# Mutations in a minibinder designed against a Chloroflexota ester cyclase

Target, an ester cyclase from a Chloroflexota bacterium: MSEQENIKIARQYTENLSKHTNDANRTLLADDVRTDASGERQAMNKDQTLMYNERFLSAFPDLHFDVKDIIAQGDHVVTTWVASGTHTKPLSLPGGGSLPATNRKASVPGVTVATIRNNKITHQMITWDQVSFLMQLGLMTEQDLMAMARR

Starting 65-residue minibinder: MRIYFVAVNSERFSGGDKKEAGFIIEDEDDDLYDLFVPYWDDDDNLRSERYEIDEEEFEELLEES

Predicted starting complex, target first:
Amino acid sequence: MSEQENIKIARQYTENLSKHTNDANRTLLADDVRTDASGERQAMNKDQTLMYNERFLSAFPDLHFDVKDIIAQGDHVVTTWVASGTHTKPLSLPGGGSLPATNRKASVPGVTVATIRNNKITHQMITWDQVSFLMQLGLMTEQDLMAMARR
Amino acid sequence: MRIYFVAVNSERFSGGDKKEAGFIIEDEDDDLYDLFVPYWDDDDNLRSERYEIDEEEFEELLEES
């Protein structure tokens, strides 16, 4: 599998998120994919990965990913990006409930490291700046961070 | 440091009313946990109430989410 073909797959996955056509990502994920993401204690399977994406896409109807770099070596592709959107809908949780819409804008950097075999993503690690996210939405302040550090 | 979004349905954190969501910040180095519960104040400003919680409360909230 060529590194250029792997780059195309990683780029398409991210573009599908920006176009809000996440259902198309089902064809890019291996049936046994494992996804590790910031804020998730356990790796997610294929359906859980798609649902994870849908929670953010639903909460931020204007969510867009600005891809900064895509770098491939062997089976691995690193995509660096900035995700931006306005929090105008509730952010749903896996167990029920939702985080109420804050109506604030957020722009957060992140990195996805994908392993691609046979033109399918078999593993990905998604790391993004959750603290900046919460602060931009007004859900946490610098004072909160200082109070926590003093404990 | 790790951050988890959770459903909040405890009388302790909601004054007896069901709440929809919050988030927990875990300090992995010191096994410390803080729960944040968003609310709108009397002036319609967004705030979060911060609660220091223990590991048992942390695990219970994750099981409910």

The binder's four strands faced a largely hydrophobic site comprising target strand residues L93, S98 and L99, helical residues Q130, V131, F133 and L134, and loop residues L139 and M140. Target M148 and the charged D144, R151 and R41 extended this surface. Apart from R41, residues numbered below 66 here are the binder's.

All structures and binding outcomes were predicted computationally, and none was measured. Each design was made from, and compared with, the best so far, termed the working design.

## 1. E20R and A21G

Owing to E20R and A21G, the complex was predicted to strengthen. In strand 2, A21 had rested against target L93, S98 and L99, whereas G21 formed a backbone-to-backbone hydrogen bond with S98, as did nearby K19. R20 only grazed the target. Removing the methyl group may have let the backbones approach, although neither mutation was tested alone. Both were carried forward.

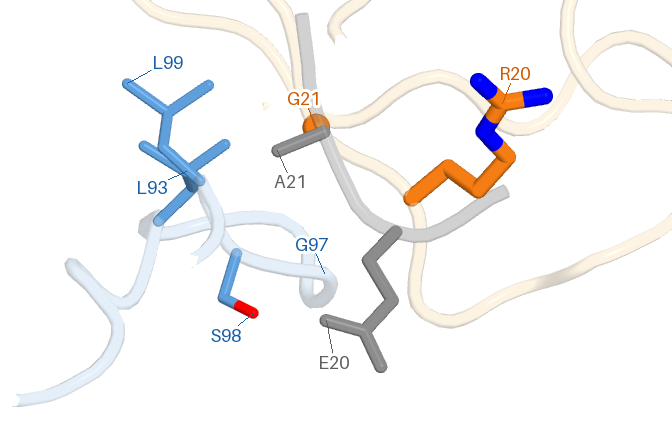
A21G and E20R near target L93, G97, S98 and L99, with old side chains gray, new ones orange and target residues blue. Each close-up shows one of several predicted models, with close polar atoms joined by dashes; only those that persist from model to model count as bonds in the text.

## 2. E52Y and E64L

Introducing E52Y and E64L gave no shift in predicted binding. In strand 4, tyrosine preserved contact with target R151 but gave up the salt bridge, while L64 in the helix made no steady contact. Neither mutation was kept.

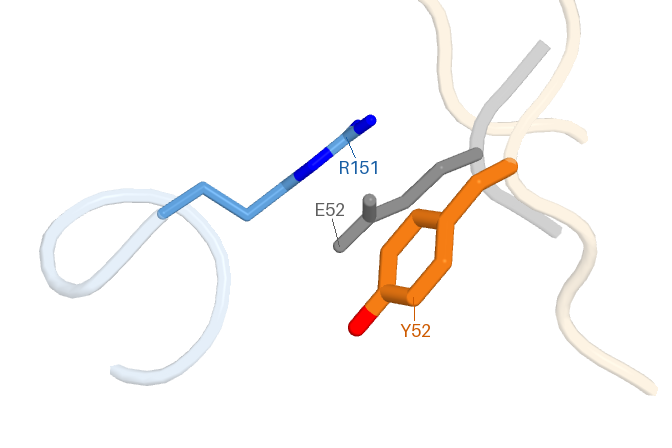
E52Y beside target R151.

## 3. P38F

Variant P38F was predicted to be a compromised binder and was discarded. The strand 3 proline had lain against target L99, P100 and L139; phenylalanine exchanged P100 for L93. Binder F5 lost contact with target L99 and W128, suggesting that the larger ring disturbed neighboring packing.

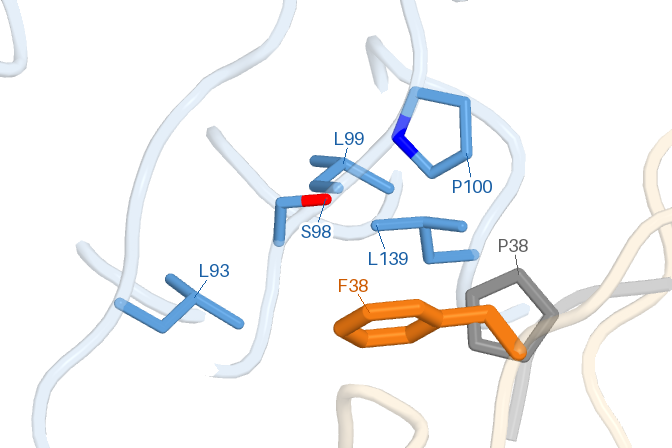
P38F near target L93, L99, P100 and L139.

## 4. S48F

Predicted affinity after S48F was sharply reduced, and the mutation was dropped. The strand 4 serine had hydrogen-bonded to the backbone of target L139. The variant could not be placed reliably on the target, so its contacts offered no explanation; a rigid, nonpolar ring may fit poorly here.

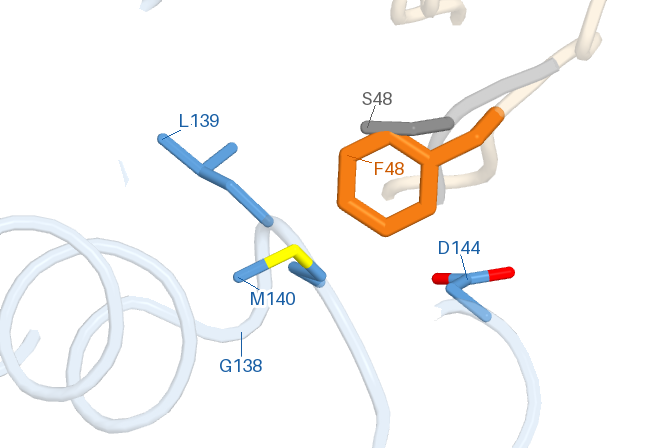
S48F near target L139, M140 and D144.

## 5. F36H

F36H gave a better predicted binder and entered the working design. In strand 3, phenylalanine had touched target M140, D144 and M148, while histidine touched only D144. A smaller, polar ring plausibly suited that carboxylate better. Elsewhere, I3 reached target M140 and N9 hydrogen-bonded to the target G95 backbone, although S48 lost its bond to L139.

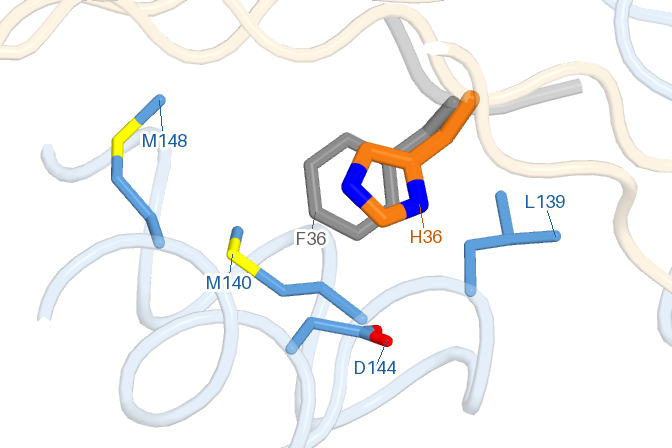
F36H near target M140, D144 and M148.

## 6. M1Q and P38K

M1Q with P38K yielded a binder predicted to grip less firmly than the working design. M1 had leaned on target L145, which glutamine only brushed. K38 retained proline's partners and added a hydrogen bond to the target L139 backbone, but the K19 and W40 bonds to target S98 and A101 disappeared. Either mutation could have been responsible, and both were discarded.

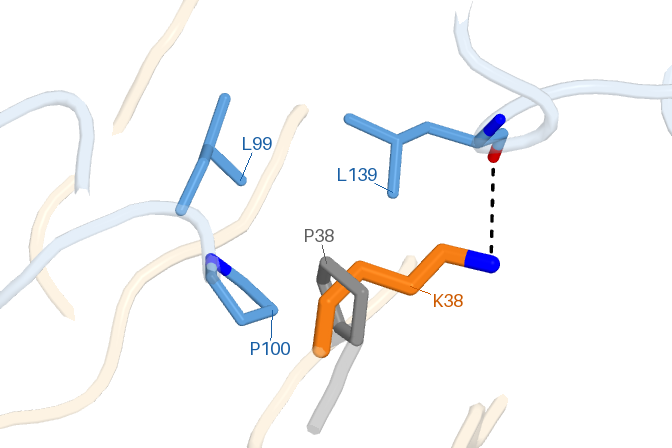
P38K near target L99, P100 and L139.

## 7. I3V and L46V

With I3V and L46V, the modelled complex stayed about as stable as before. In strand 1, V3 still touched target Q130 and L134 but lost V131, M140 and the backbone hydrogen bond to Q130. In strand 4, V46 settled against target P100 and T102, which leucine had only skimmed. Gains and losses may have balanced; neither mutation was kept.

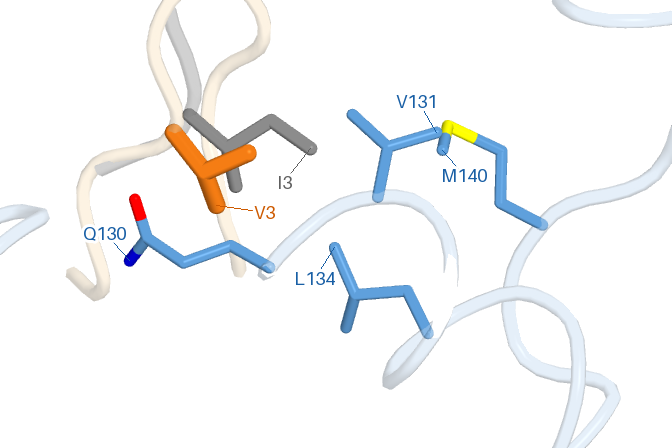
I3V near target Q130, V131, L134 and M140.

## 8. P38F with H36 present

Introducing P38F into the current working design produced a large decline in predicted binding, and it was again discarded. F38 retained target P100 and L139 but lost L99, and the N9 and K19 hydrogen bonds to target G95 and S98 disappeared. As in design 3, the bulky ring seemed to unsettle contacts beyond its own.

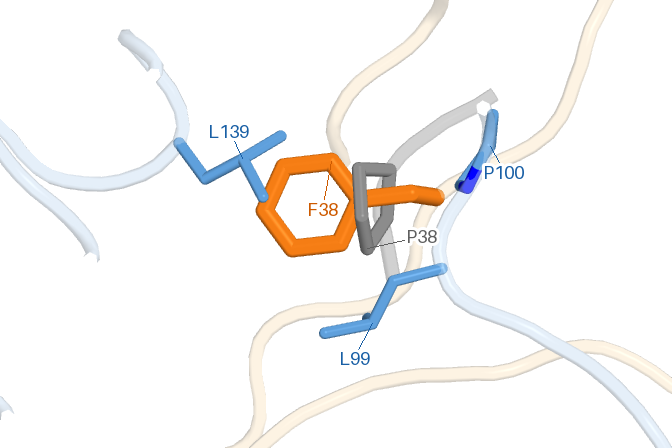
P38F near target L99, P100 and L139.

## 9. K19F and I25V

Variant K19F/I25V behaved in prediction as a weaker binder and was not retained. Loop residue 19 lost its backbone hydrogen bond with target S98, and the new ring made only glancing contact. In strand 2, the shorter V25 kept target M148 but no longer reached M140. This design could not separate the two effects.

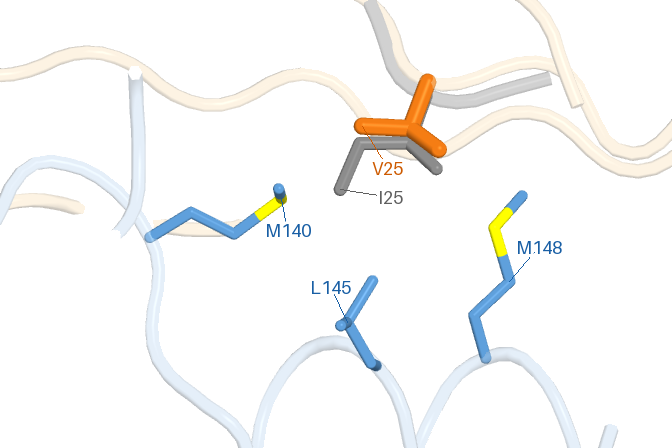
I25V near target M140, L145 and M148.

## 10. A7P and L32E

Computed affinity after A7P and L32E was reduced, so both were dropped. In strand 1, A7 had touched target G95 and G96; proline, which constrains the backbone and lacks an amide hydrogen, kept only G95. In strand 3, E32 added a salt bridge to leucine's contact with target R151. The adjacent N9 and Y33 lost hydrogen bonds to G95 and R151, respectively, so either mutation may have contributed.

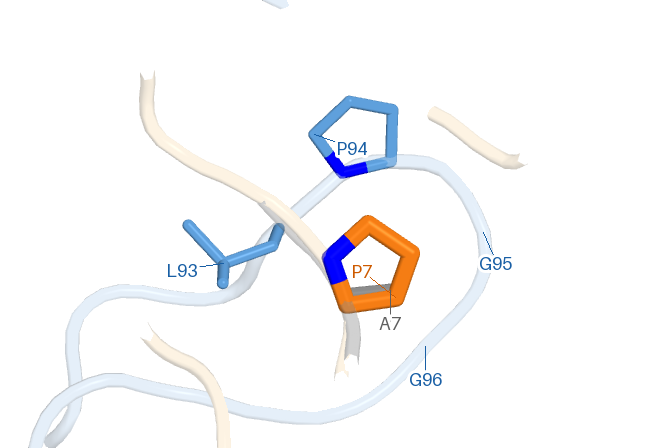
A7P near target P94, G95 and G96.

## 11. A7S and S48K

A7S with S48K gave a better predicted binder, and both were carried forward. Where alanine had only touched the target, S7 hydrogen-bonded to the backbone of P94, G96 and G97. A small hydroxyl probably suited this glycine-rich stretch, where the backbone is accessible. S48 had by then no steady contact, whereas K48 lay along target L139 and formed a salt bridge with D144. Unlike phenylalanine, lysine offered a flexible chain with a complementary charge. The individual contributions were not resolved.

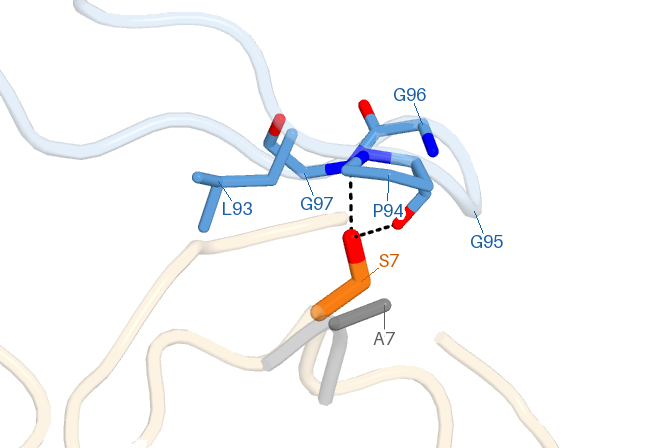
A7S near target P94, G95, G96 and G97.

## 12. E52Q

E52Q yielded a binder predicted to grip about as firmly as the working design, and was not adopted. Neutral glutamine maintained contact with target R151 without the salt bridge. Together with design 2, this suggested that the charge was dispensable, perhaps because binder D34 could also pair with R151.

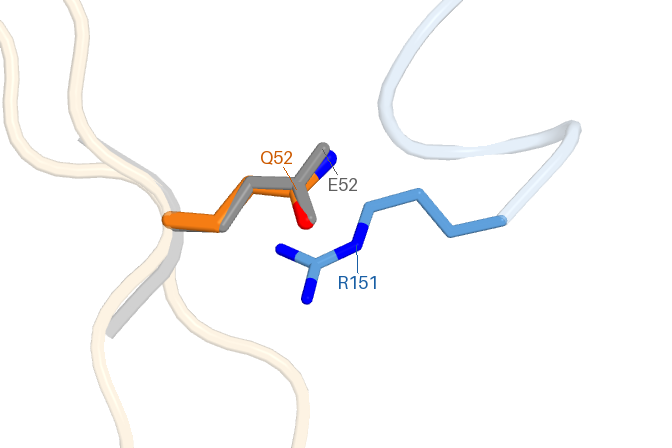
E52Q beside target R151.

## 13. I25V

With I25V alone, the predicted complex held about as well as before, and isoleucine was retained. Valine still touched target M148, but both it and binder residue I3 lost M140. This tolerance pointed to K19F as the likelier liability in design 9, although the working design had since changed.

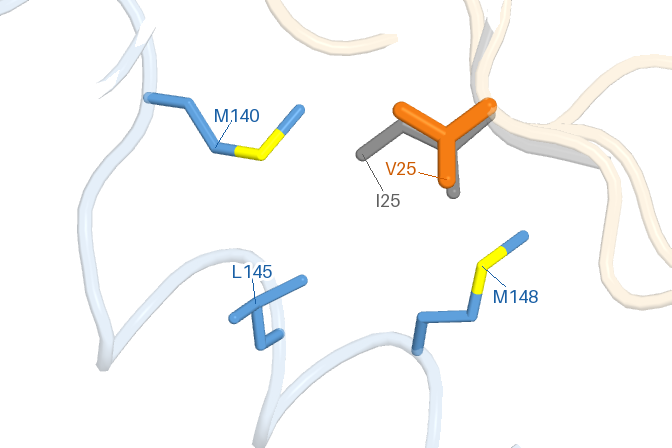
I25V near target M140, L145 and M148.

## 14. I25V and W40E

Introducing I25V and W40E left predicted binding essentially unchanged, and neither was kept. V25 again lost target M140. In strand 3, E40 preserved tryptophan's contact with target P100 but not its hydrogen bond to the A101 backbone. The indole therefore appeared nonessential.

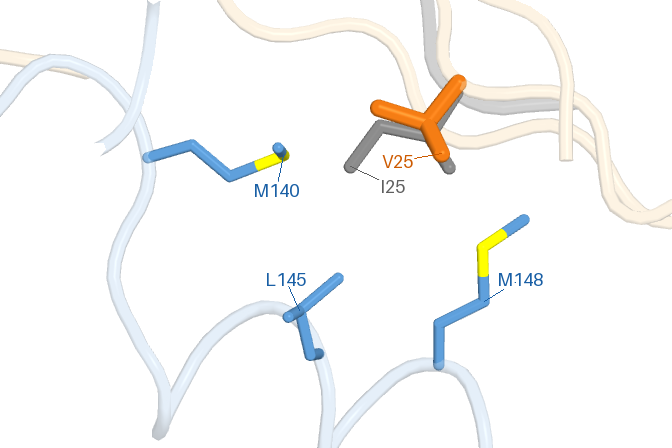
I25V near target M140, L145 and M148.

## 15. I3M and L32I

Variant I3M/L32I was modelled as a poorer binder and was discarded. M3 touched the same target residues as isoleucine but lacked the backbone hydrogen bond to Q130. I32 added target M148 to leucine's R151 contact, while binder D27 lost M148. The contacts did not clearly explain the decline, since designs 7 and 14 had tolerated losing the Q130 bond.

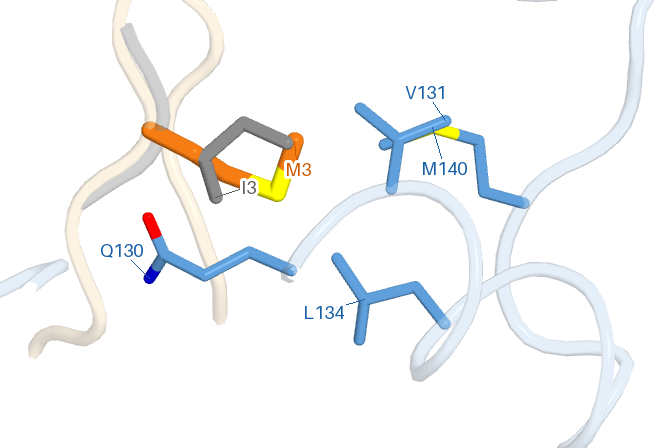
I3M near target Q130, V131, L134 and M140.

## 16. L62M

Predicted affinity after L62M was essentially unchanged, and leucine was retained. Both side chains extended from the binder's helix to rest against target R41, consistent with a similar hydrophobic role.

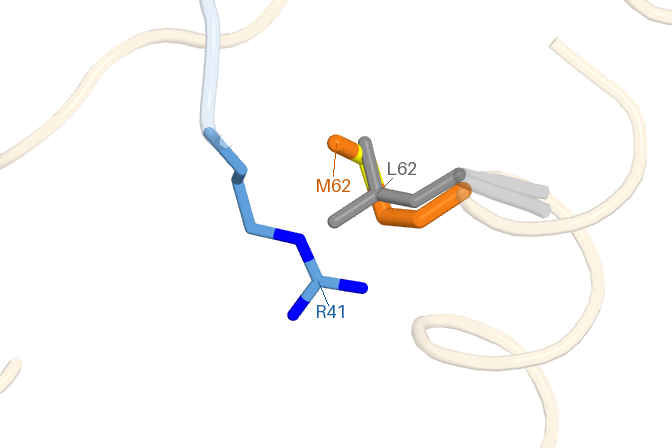
L62M beside target R41.

## Final design and target preferences

Design 11 was the best overall, carrying A7S, E20R, A21G, F36H and S48K. Its interface was modelled with confidence, and its predicted binding was far better than that of the starting design.

Final sequence: MRIYFVSVNSERFSGGDKKRGGFIIEDEDDDLYDLHVPYWDDDDNLRKERYEIDEEEFEELLEES

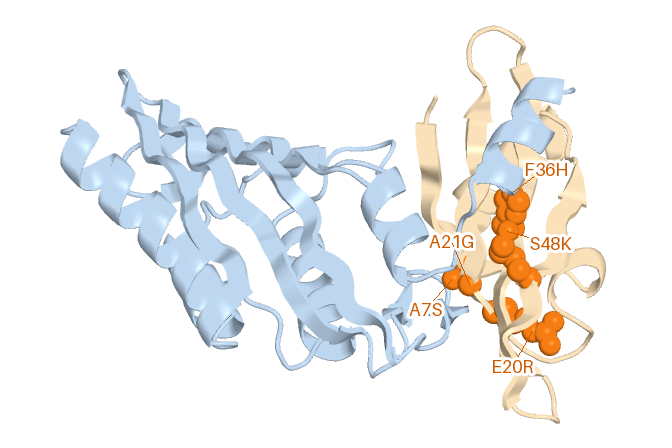
The final complex, with the target pale blue, the binder pale orange and side chains that differ from the start as orange spheres.

The predictions favored a hydrophobic center, with binder I3, F5, F23 and P38 covering target L93, L99, L134, L139 and M140, although F5 and F23 were never varied. Along target P94 to S98, they favored small residues that allow backbone hydrogen bonding, namely serine at binder position 7 and glycine at 21. Facing target D144, they favored histidine at 36 and lysine at 48. Of the retained mutations, only F36H was tested alone.

Binder positions 25, 40, 52 and 62 tolerated the substitutions tried, and an added salt bridge to target R151 did not ensure better predicted binding. The predictions argued most clearly against phenylalanine at 38 or 48. With less certainty, because each came paired with another mutation, they also disfavored glutamine at 1, methionine at 3, proline at 7, phenylalanine at 19, lysine at 38 and replacing leucine at 32.